# Shaping a minibinder against a TIGR02646 family protein

The target was a bacterial protein of the TIGR02646 family, possibly a single domain of it. Its binding site combined a helical surface with neighboring loops, both bearing hydrophobic and charged side chains.

Target sequence: MIYIDKSQEPSSLRAFIEKEQQANIHPSYGNLDKEVIDDLNESLLKEQGYLCCYCMEEISLNSLRREHFLPQSRFKSEELNYSNLFAACNFSDGLSPDQQHCDIKKGNLLIPKYLLDKKCSDYFRYNRSGEILPYGSFKRYKDYYENFNKLNAEQKAILSTIEILNLNAERLKTKRQNFILTLIQSINGFEKEKIEQKIEDYKTKDSLGKLKRFCGVAVYLLEDYLKRKFSNEN

The starting binder, a helical design of 80 residues: MDEEDEEIIEEFRRLIEELQKSGVDRRQIVIFDGIALSLAEYGPESARGAFSSPRFQEALKELDPEMRSKFERLIRRISR

Structure prediction before any mutation:
């Protein structure tokens, strides 16, 4: 999960809201026309580097859900607030409830506003089995929830966020594990400077405005590798 | 958030601690704690949708009847 710097709302959304208000109609998300929906989808994708806001899998117009971070059922006044809208993946929509993750799994539950925190990536860690973890000293996801009483308040909040989103669903763990295996093989024989360049490539949108798949996983593991491999070169 | 709301949130957390001692699945406890955190951050009014969620209702049904009744009583106070 990485920080999302929210851009200005699409002008078509603002025009829709103004038109409805001028007609003394309460603007409603359910009444958005196709033009506004298309503009929302493109704006959300572009600002997120075409990645799911939660799992960082690649998404497109054909594979997104518009995420209401504060859900419509509980925060009706926020349903048209652009700062409350994100793009999440739809890849688990057809799966059993225990395999669903991201927006569809979150449902009406609430999580802290990590997506809007510039330090978002500092809260999460990844291991070589493809698990996402809170920061801390435990090496496996189960060690965090089995030792829940030993966690500080921030670690508990991050752990509950991972669980609420089901970010360790088996299919998603397997995808991250395969990605990590390929990533580690790709840096075989690299000097420090080449690894640092690869980290910058994962942090940077390309010429099409795209971030690389699982960029937050890659950055974490490459930075951790630099610490372990080159710590004695200070 | 008023004094009654703060008391309800604190009672919710105390029941979660009781669950931790009872040997309930640790992943269920994490979900209940996440709901308690959201009550504290967004207020009890914001919790009504969470309590009706299928995920929370399924977790609630997995509790022994006494613990389930205690949580349901608190939920009714928040949902008034």
């Amino acid at each position: 999960m990485i920080y999302i710097d929210k851009s200005q709302e699409p002008s078509s959304l603002r025009a829709f809201i103004e038109k409805e208000q001028q007609a003394n109609i309460h603007p409603s998300y359910g009444n958005l026309d196709k033009e506004v929906i298309d503009d929302l989808n493109e704006s959300l994708l572009k600002e997120q580097g075409y990645l799911c806001c939660y799992c960082m899998e690649e998404i497109s117009l054909n594979s997104l859900r518009r995420e209401h971070f504060l859900p419509q059922s509980r925060f009706k006044s926020e349903e048209l607030n652009y700062s409350n809208l994100f793009a999440a993946c739809n890849f688990s929509d057809g799966l059993s409830p225990d395999q669903q993750h991201c927006d569809i799994k979150k449902g009406n539950l609430l999580i802290p506003k990590y997506l809007l925190d510039k330090k978002c990536s500092d809260y999460f860690r990844y291991n070589r089995s493809g698990e996402i973890l809170p920061y801390g000293s435990f090496k496996r996801y189960k060690d965090y929830y089995e030792n829940f009483n030993k966690l500080n308040a921030e670690q508990k909040a991050i752990l509950s966020t991972i669980e609420i989103l089901n970010l360790n669903a088996e299919r998603l763990k397997t995808k991250r594990q395969n990605f990590i295996l390929t990533l580690i093989q790709s840096i075989n024989g690299f000097e420090k400077e080449k690894i640092e360049q690869k980290i910058e490539d994962y942090k940077t949108k390309d010429s099409l405005g795209k971030l690389k798949r699982f960029c937050g996983v890659a950055v974490y593991l490459l930075e951790d590798y630099l610490k372990r491999k080159f710590s004695n070169e200070n | 958030m008023d004094e009654e709301d703060e008391e309800i949130i604190e009672e919710f957390r105390r029941l979660i601690e009781e669950l931790q001692k009872s040997g309930v699945d640790r992943r269920q406890i994490v979900i209940f704690d996440g709901i308690a955190l959201s009550l504290a951050e967004y207020g009890p009014e914001s919790a009504r949708g969470a309590f009706s969620s299928p995920r929370f209702q399924e977790a609630l049904k997995e509790l022994d009847p006494e613990m389930r009744s205690k949580f349901e009583r608190l939920i009714r106070r928040i949902s008034r």

The structures described here were computed, and every shift in binding came from prediction, not measurement. Each candidate was made from the best design up to that point, called the reference, and was compared with it.

## Around target Glu163 and the aromatic patch

The first candidate carried glutamate in place of Arg55, in the binder's fourth helix. The arginine had rested against target Lys105 and Ile164, formed a salt bridge with Glu163, and hydrogen-bonded to the backbone of Glu163 and Ile164. The predicted effect was strongly negative, and no reliable binding arrangement emerged. Reversing the charge probably turned attraction to target Glu163 into repulsion, while removing the donor for those backbone bonds.

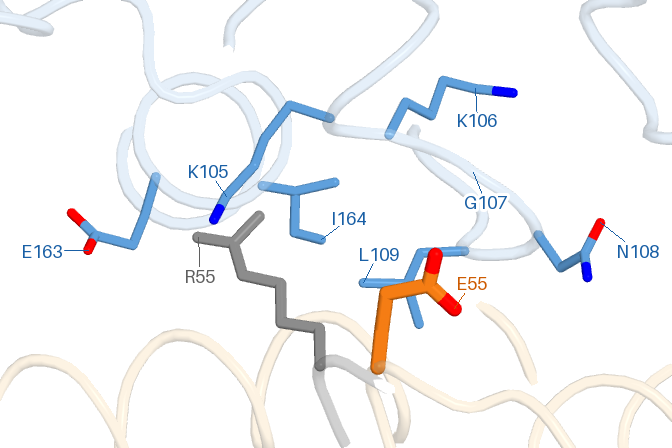
Glutamate in place of Arg55 near target Lys105, Glu163 and Ile164, with the old side chain gray, the new one orange and target residues blue. In every panel, a dashed line is a polar contact in that particular model; the text follows the consensus of the predictions, so the two can differ.

Next came asparagine in place of Ile31 and isoleucine in place of Glu41, both in the second helix. Ile31 had leaned on target Glu163, while Glu41 only grazed target Pro112. This candidate came out behind in the prediction, with its placement uncertain. Losing hydrophobic packing at position 31 was a plausible cause, though neither mutation was tried alone.

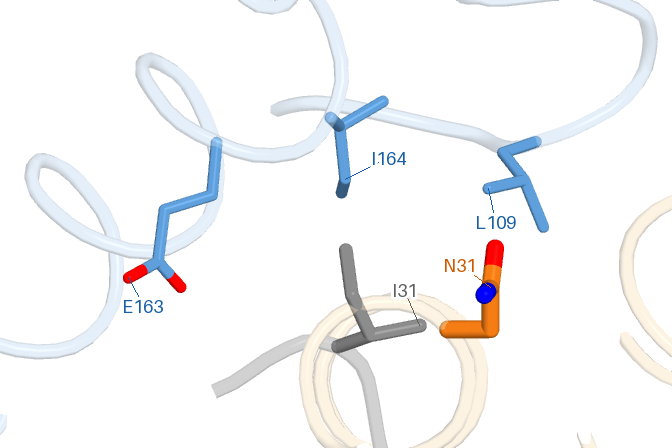
Asparagine in place of Ile31, beside target Leu109, Glu163 and Ile164.

Tyrosine in place of Arg26 altered a second-helix residue that lay against target Tyr145 and Glu146. The mutation was predicted to diminish binding. No dependable structure showed where the ring went, but a flexible, positive side chain may have suited this aromatic and acidic surface better than a neutral ring.

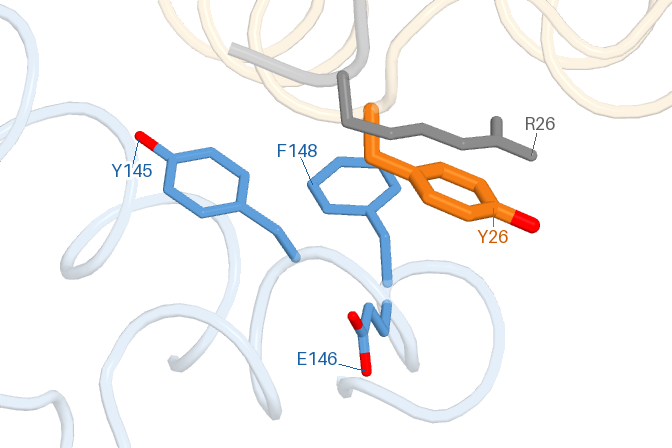
Tyrosine in place of Arg26, with target Tyr145, Glu146 and Phe148.

Valine in place of Arg26 offered the same target residues, Tyr145 and Glu146, a short, branched side chain. By the model, this candidate was less likely to bind, and its position was unresolved. Since tyrosine and valine differ greatly in size, the shared loss of arginine's charge and flexible reach seemed the simpler explanation.

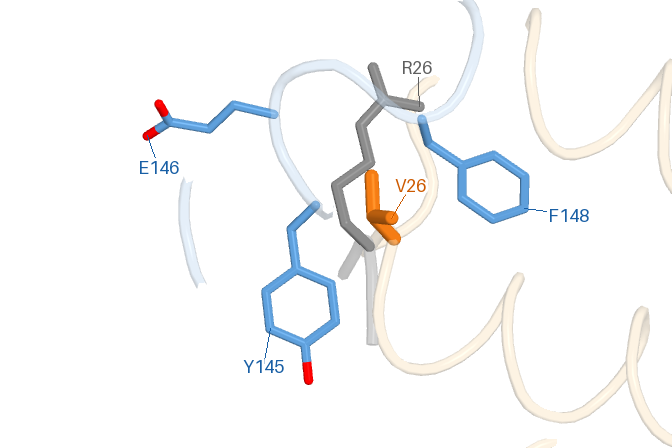
Valine in place of Arg26, near target Tyr145, Glu146 and Phe148.

Another second-helix candidate combined valine in place of Arg27 with tryptophan in place of Asp33. Arg27 had touched target Tyr145 and formed a salt bridge with Glu163; Asp33 had sat against target Phe148. The predicted effect was negative, with no trustworthy picture of the complex. The missing charge pair, the bulky indole ring or both could have been responsible.

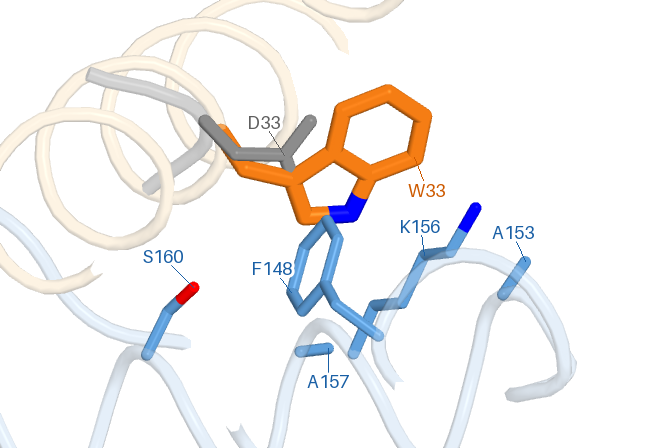
Tryptophan in place of Asp33, among target Phe148, Lys156, Ala157 and Ser160.

## The loop around target Leu109 and the adjoining helices

Lysine in place of Arg48, in the third helix, was paired with glutamine in place of Arg55. Arg48 had made no consistent target contact, whereas Arg55 bridged to target Glu163 but lay close to the similarly charged Lys105. The pair came out ahead in the prediction and became the reference.

Gln55 hydrogen-bonded to the backbone of target Lys105 and Ile164 and rested against Lys105 and Leu109. Lys48 met target Arg74 despite their like charges. Elsewhere, binder Ser53 gained contact with target Leu109, and binder Ser46 lost its backbone bond to target Arg74. Neutral glutamine may have avoided repulsion from both target Lys105 and Glu163, although its contribution could not be separated from the lysine's.

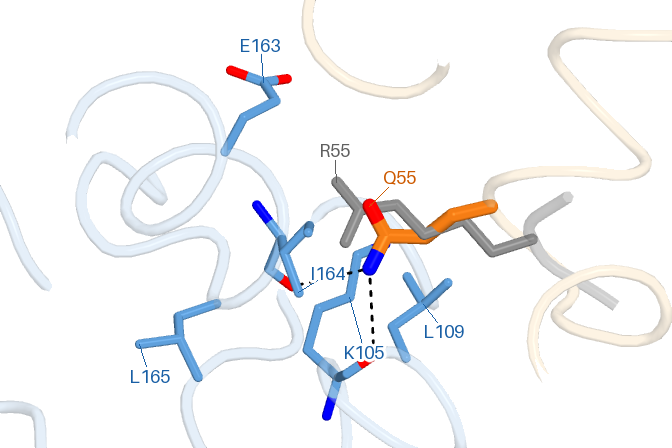
Glutamine in place of Arg55, with target Lys105, Leu109, Glu163 and Ile164.

Leucine in place of Ser38 changed a second-helix residue that nestled against target Leu110 and hydrogen-bonded to its backbone. Binding was predicted to diminish sharply, and the binder could not be placed with confidence. Leucine has no hydroxyl to make that bond and was probably too large for the space, even beside a hydrophobic neighbor.

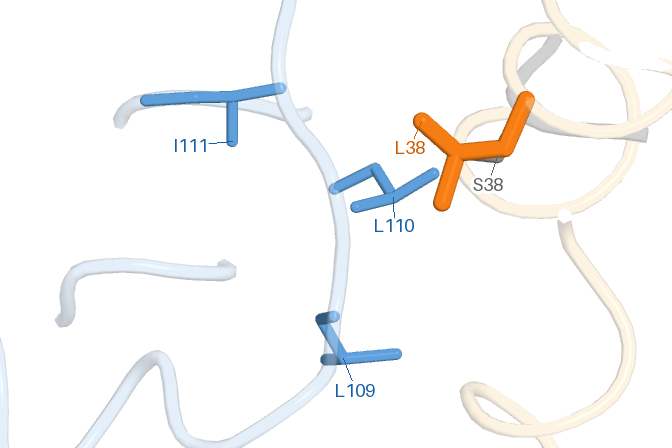
Leucine in place of Ser38, beside target Leu109, Leu110 and Ile111.

The following candidate had aspartate in place of Val30, a second-helix residue surrounded by target Phe148, Leu159, Ser160 and Glu163. It fell far behind in the prediction and yielded no convincing complex. A carboxylate here would likely have had to shed water to enter a partly hydrophobic site, only to face the target's negative Glu163.

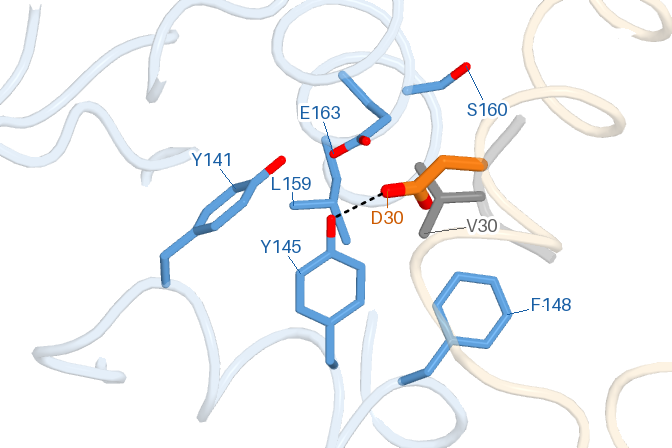
Aspartate in place of Val30, among target Phe148, Leu159, Ser160 and Glu163.

Valine in place of Ile31 was tried with threonine in place of Ser53, in a binder loop. In this reference, Ile31 contacted target Glu163 and Ile164, and Ser53 touched target Leu109. The model rated the candidate much less likely to bind and left its orientation in doubt. Trimming one side chain may have loosened the packing, or branching the other may have crowded the loop.

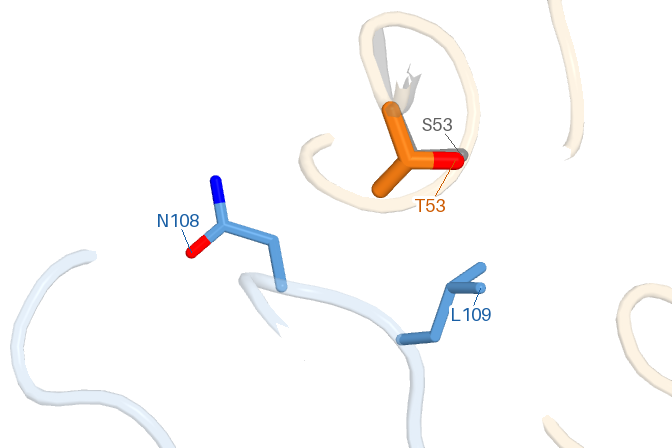
Threonine in place of Ser53 near target Asn108 and Leu109, with the candidate overlaid on the earlier design's pose.

## Around target Arg74 and Ser160

Aspartate in place of Gly49 added a side chain to the third helix, where glycine had only brushed target Arg74 and Asn108. The predicted effect was strongly positive, and the mutation was carried forward. Asp49 formed a salt bridge with target Arg74, hydrogen-bonded to Ser73, and lay against Arg74 and Asn108. The gain probably came from filling unused space with a charge complementary to the target loop.

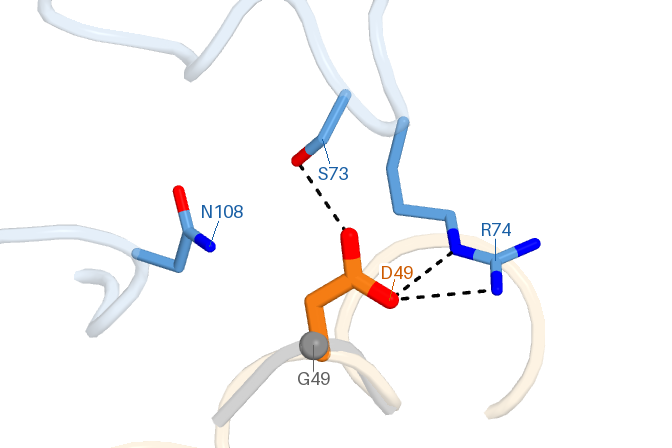
Aspartate in place of Gly49, with target Ser73, Arg74 and Asn108.

Asparagine in place of Asp33 kept the size of the residue lying against target Phe148 but removed its charge. This was predicted to boost binding, and the candidate became the reference.

Asn33 retained the aromatic contact and added hydrogen bonds to target Ser160 and the backbone of target Lys156. The binder's backbone at Val30 and Gly34 also bonded to Ser160, while binder Tyr42 and Gln55 lost their bonds to the target backbone at Ile111 and Ile164, respectively. Unlike a carboxylate, an amide can donate hydrogen bonds, which probably helped seat the helix.

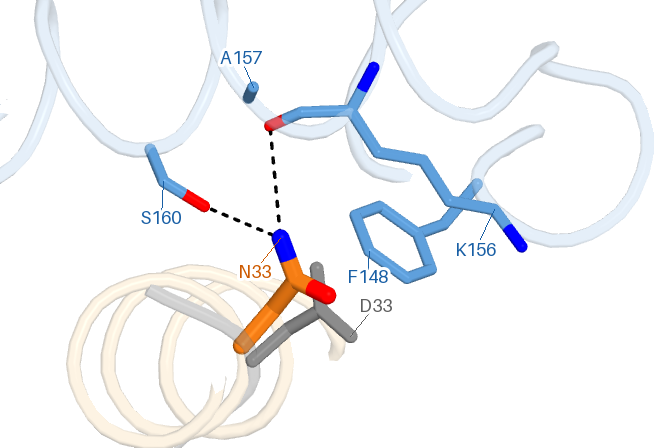
Asparagine in place of Asp33, beside target Phe148, Lys156, Ala157 and Ser160.

Glutamine in place of Lys48 and serine in place of Asp49 then came together. Both original residues touched target Arg74, the lysine with a like charge and the aspartate through a salt bridge. The candidate came out far behind in the prediction. Gln48 gained a hydrogen bond to Arg74, but Ser49 kept neither the salt bridge nor the bond to target Ser73, and binder Glu45 lost its own bridge to Arg74. Removing the aspartate was the likelier cause, though it was not isolated.

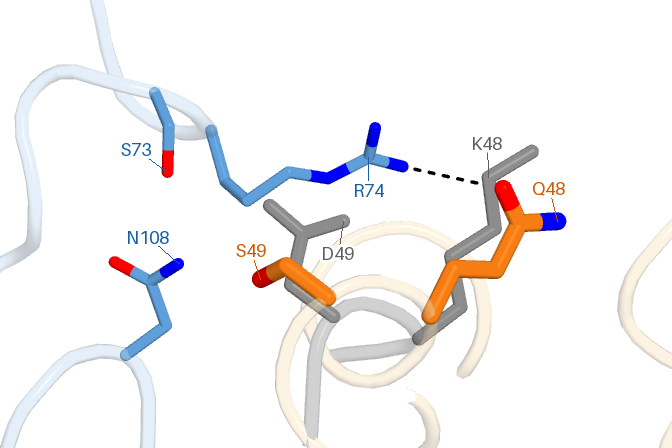
Serine in place of Asp49 and glutamine in place of Lys48, near target Ser73, Arg74 and Asn108.

Isoleucine in place of Val30 enlarged the residue enclosed by target Tyr145, Phe148, Leu159, Ser160 and Glu163. The predicted effect was negative. Ile30 kept the same partners, while binder Arg27 shifted its packing from target Tyr145 to Glu163. The contacts did not clearly explain the result; perhaps valine already filled the space.

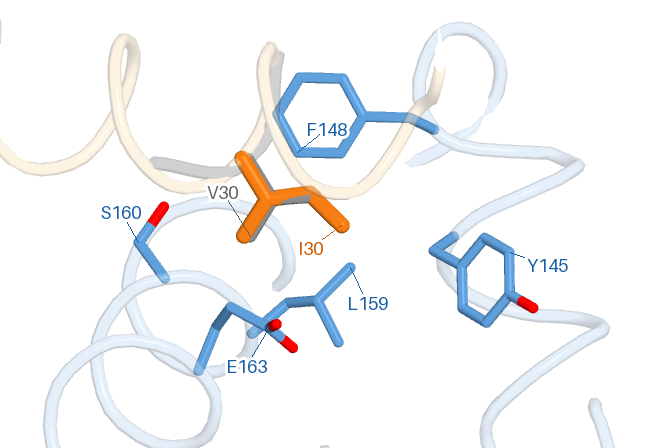
Isoleucine in place of Val30, among target Tyr145, Phe148, Leu159, Ser160 and Glu163.

## Beside target Phe148 and Asn108

One candidate joined leucine in place of Gln20, in the first helix, with valine in place of Pro44, in the third. Gln20 had skimmed target Phe148 and Asn149, and Pro44 had no lasting target contact. Predicted binding was essentially unchanged, so the reference stayed. Leu20 settled against both of those target residues, and Val44 remained uninvolved. A few contacts shifted elsewhere, apparently without net benefit.

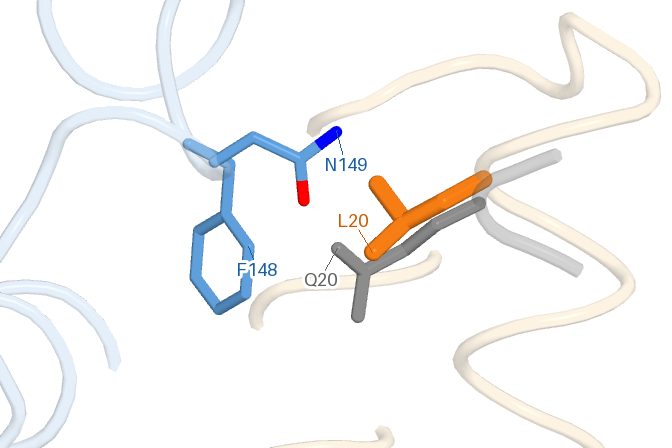
Leucine in place of Gln20, beside target Phe148 and Asn149.

Valine in place of Ala50 added bulk to a third-helix position in faint contact with target Asn108 and Leu109. By the model, the candidate was far less likely to bind. Val50 pressed against Leu109, but binder Ile35 lost its contact with that residue. The branched side chain, also less suited to a helix than alanine, may have disturbed how the binder's helices met the loop.

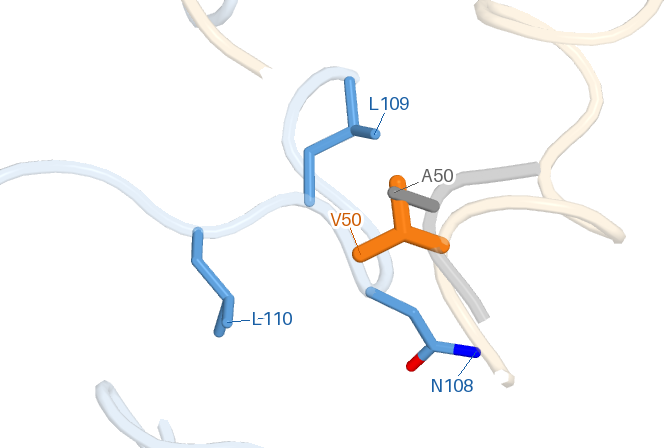
Valine in place of Ala50, near target Asn108, Leu109 and Leu110.

Glutamine in place of Asn33 lengthened the side chain that touched target Phe148 and bonded to Ser160 and the Lys156 backbone. The mutation was predicted to diminish binding. Gln33 kept only the Phe148 contact, and the binder's backbone bonds to target Ser160 disappeared too. The extra methylene probably carried the amide past its partners.

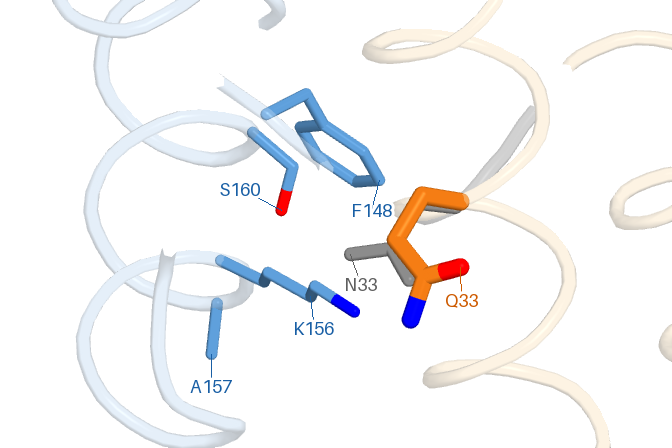
Glutamine in place of Asn33, with target Phe148, Lys156, Ala157 and Ser160.

Leucine in place of Gln20 was also tried alone, where glutamine had scarcely reached target Phe148 and Asn149. It came out level with the reference in the prediction and was not kept. Leu20 lay against Phe148, but this peripheral contact seemed to add little.

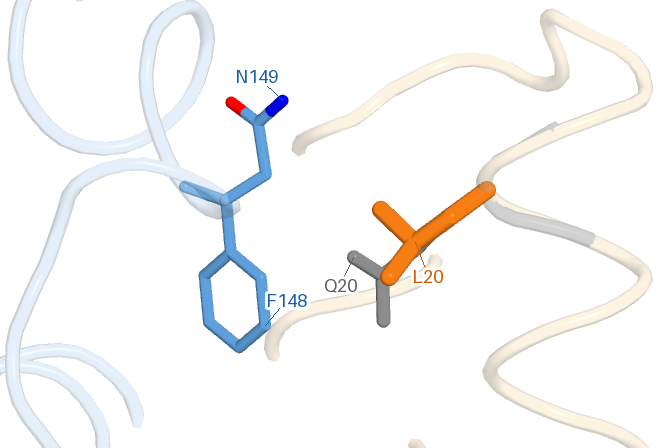
Leucine in place of Gln20 as a single mutation, near target Phe148 and Asn149.

## The interface as a whole

The best design carried Asn33, Lys48, Asp49 and Gln55. It came out far ahead of the start in the prediction, with a confidently modelled interface.

Final sequence: MDEEDEEIIEEFRRLIEELQKSGVDRRQIVIFNGIALSLAEYGPESAKDAFSSPQFQEALKELDPEMRSKFERLIRRISR

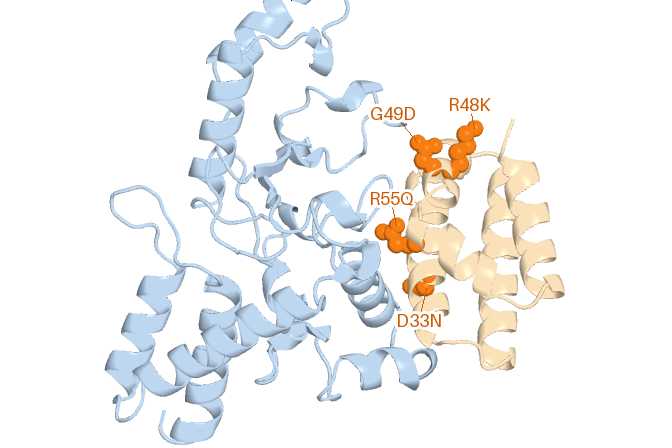
The final complex, with the target pale blue, the binder pale orange and side chains that differ from the start as orange spheres.

The predictions favored a binder whose second helix fitted the target closely. That meant valine at position 30 against target Phe148 and Leu159, a short neutral amide at 33 for target Ser160 and the Lys156 backbone, and a small hydroxyl at 38 for the target backbone at Leu110. Arginine was preferred at 26. Binder Arg27, Ile31 and Ser53 also appeared worth keeping, although they were changed only in pairs.

At the target's loops, the predictions most clearly favored aspartate at binder position 49, facing target Ser73 and Arg74, with a small alanine beside it at 50. Glutamine at 55, near target Lys105, was favored in combination with lysine at 48.

They disfavored negative charge at binder positions 30 and 55, near target Glu163, extra bulk at 30, 38 and 50, and a longer amide at 33. Added hydrophobic contact at the rim brought no predicted gain. In the model, this target rewarded polar side chains whose charge and length matched a specific partner, set around packing that was left intact.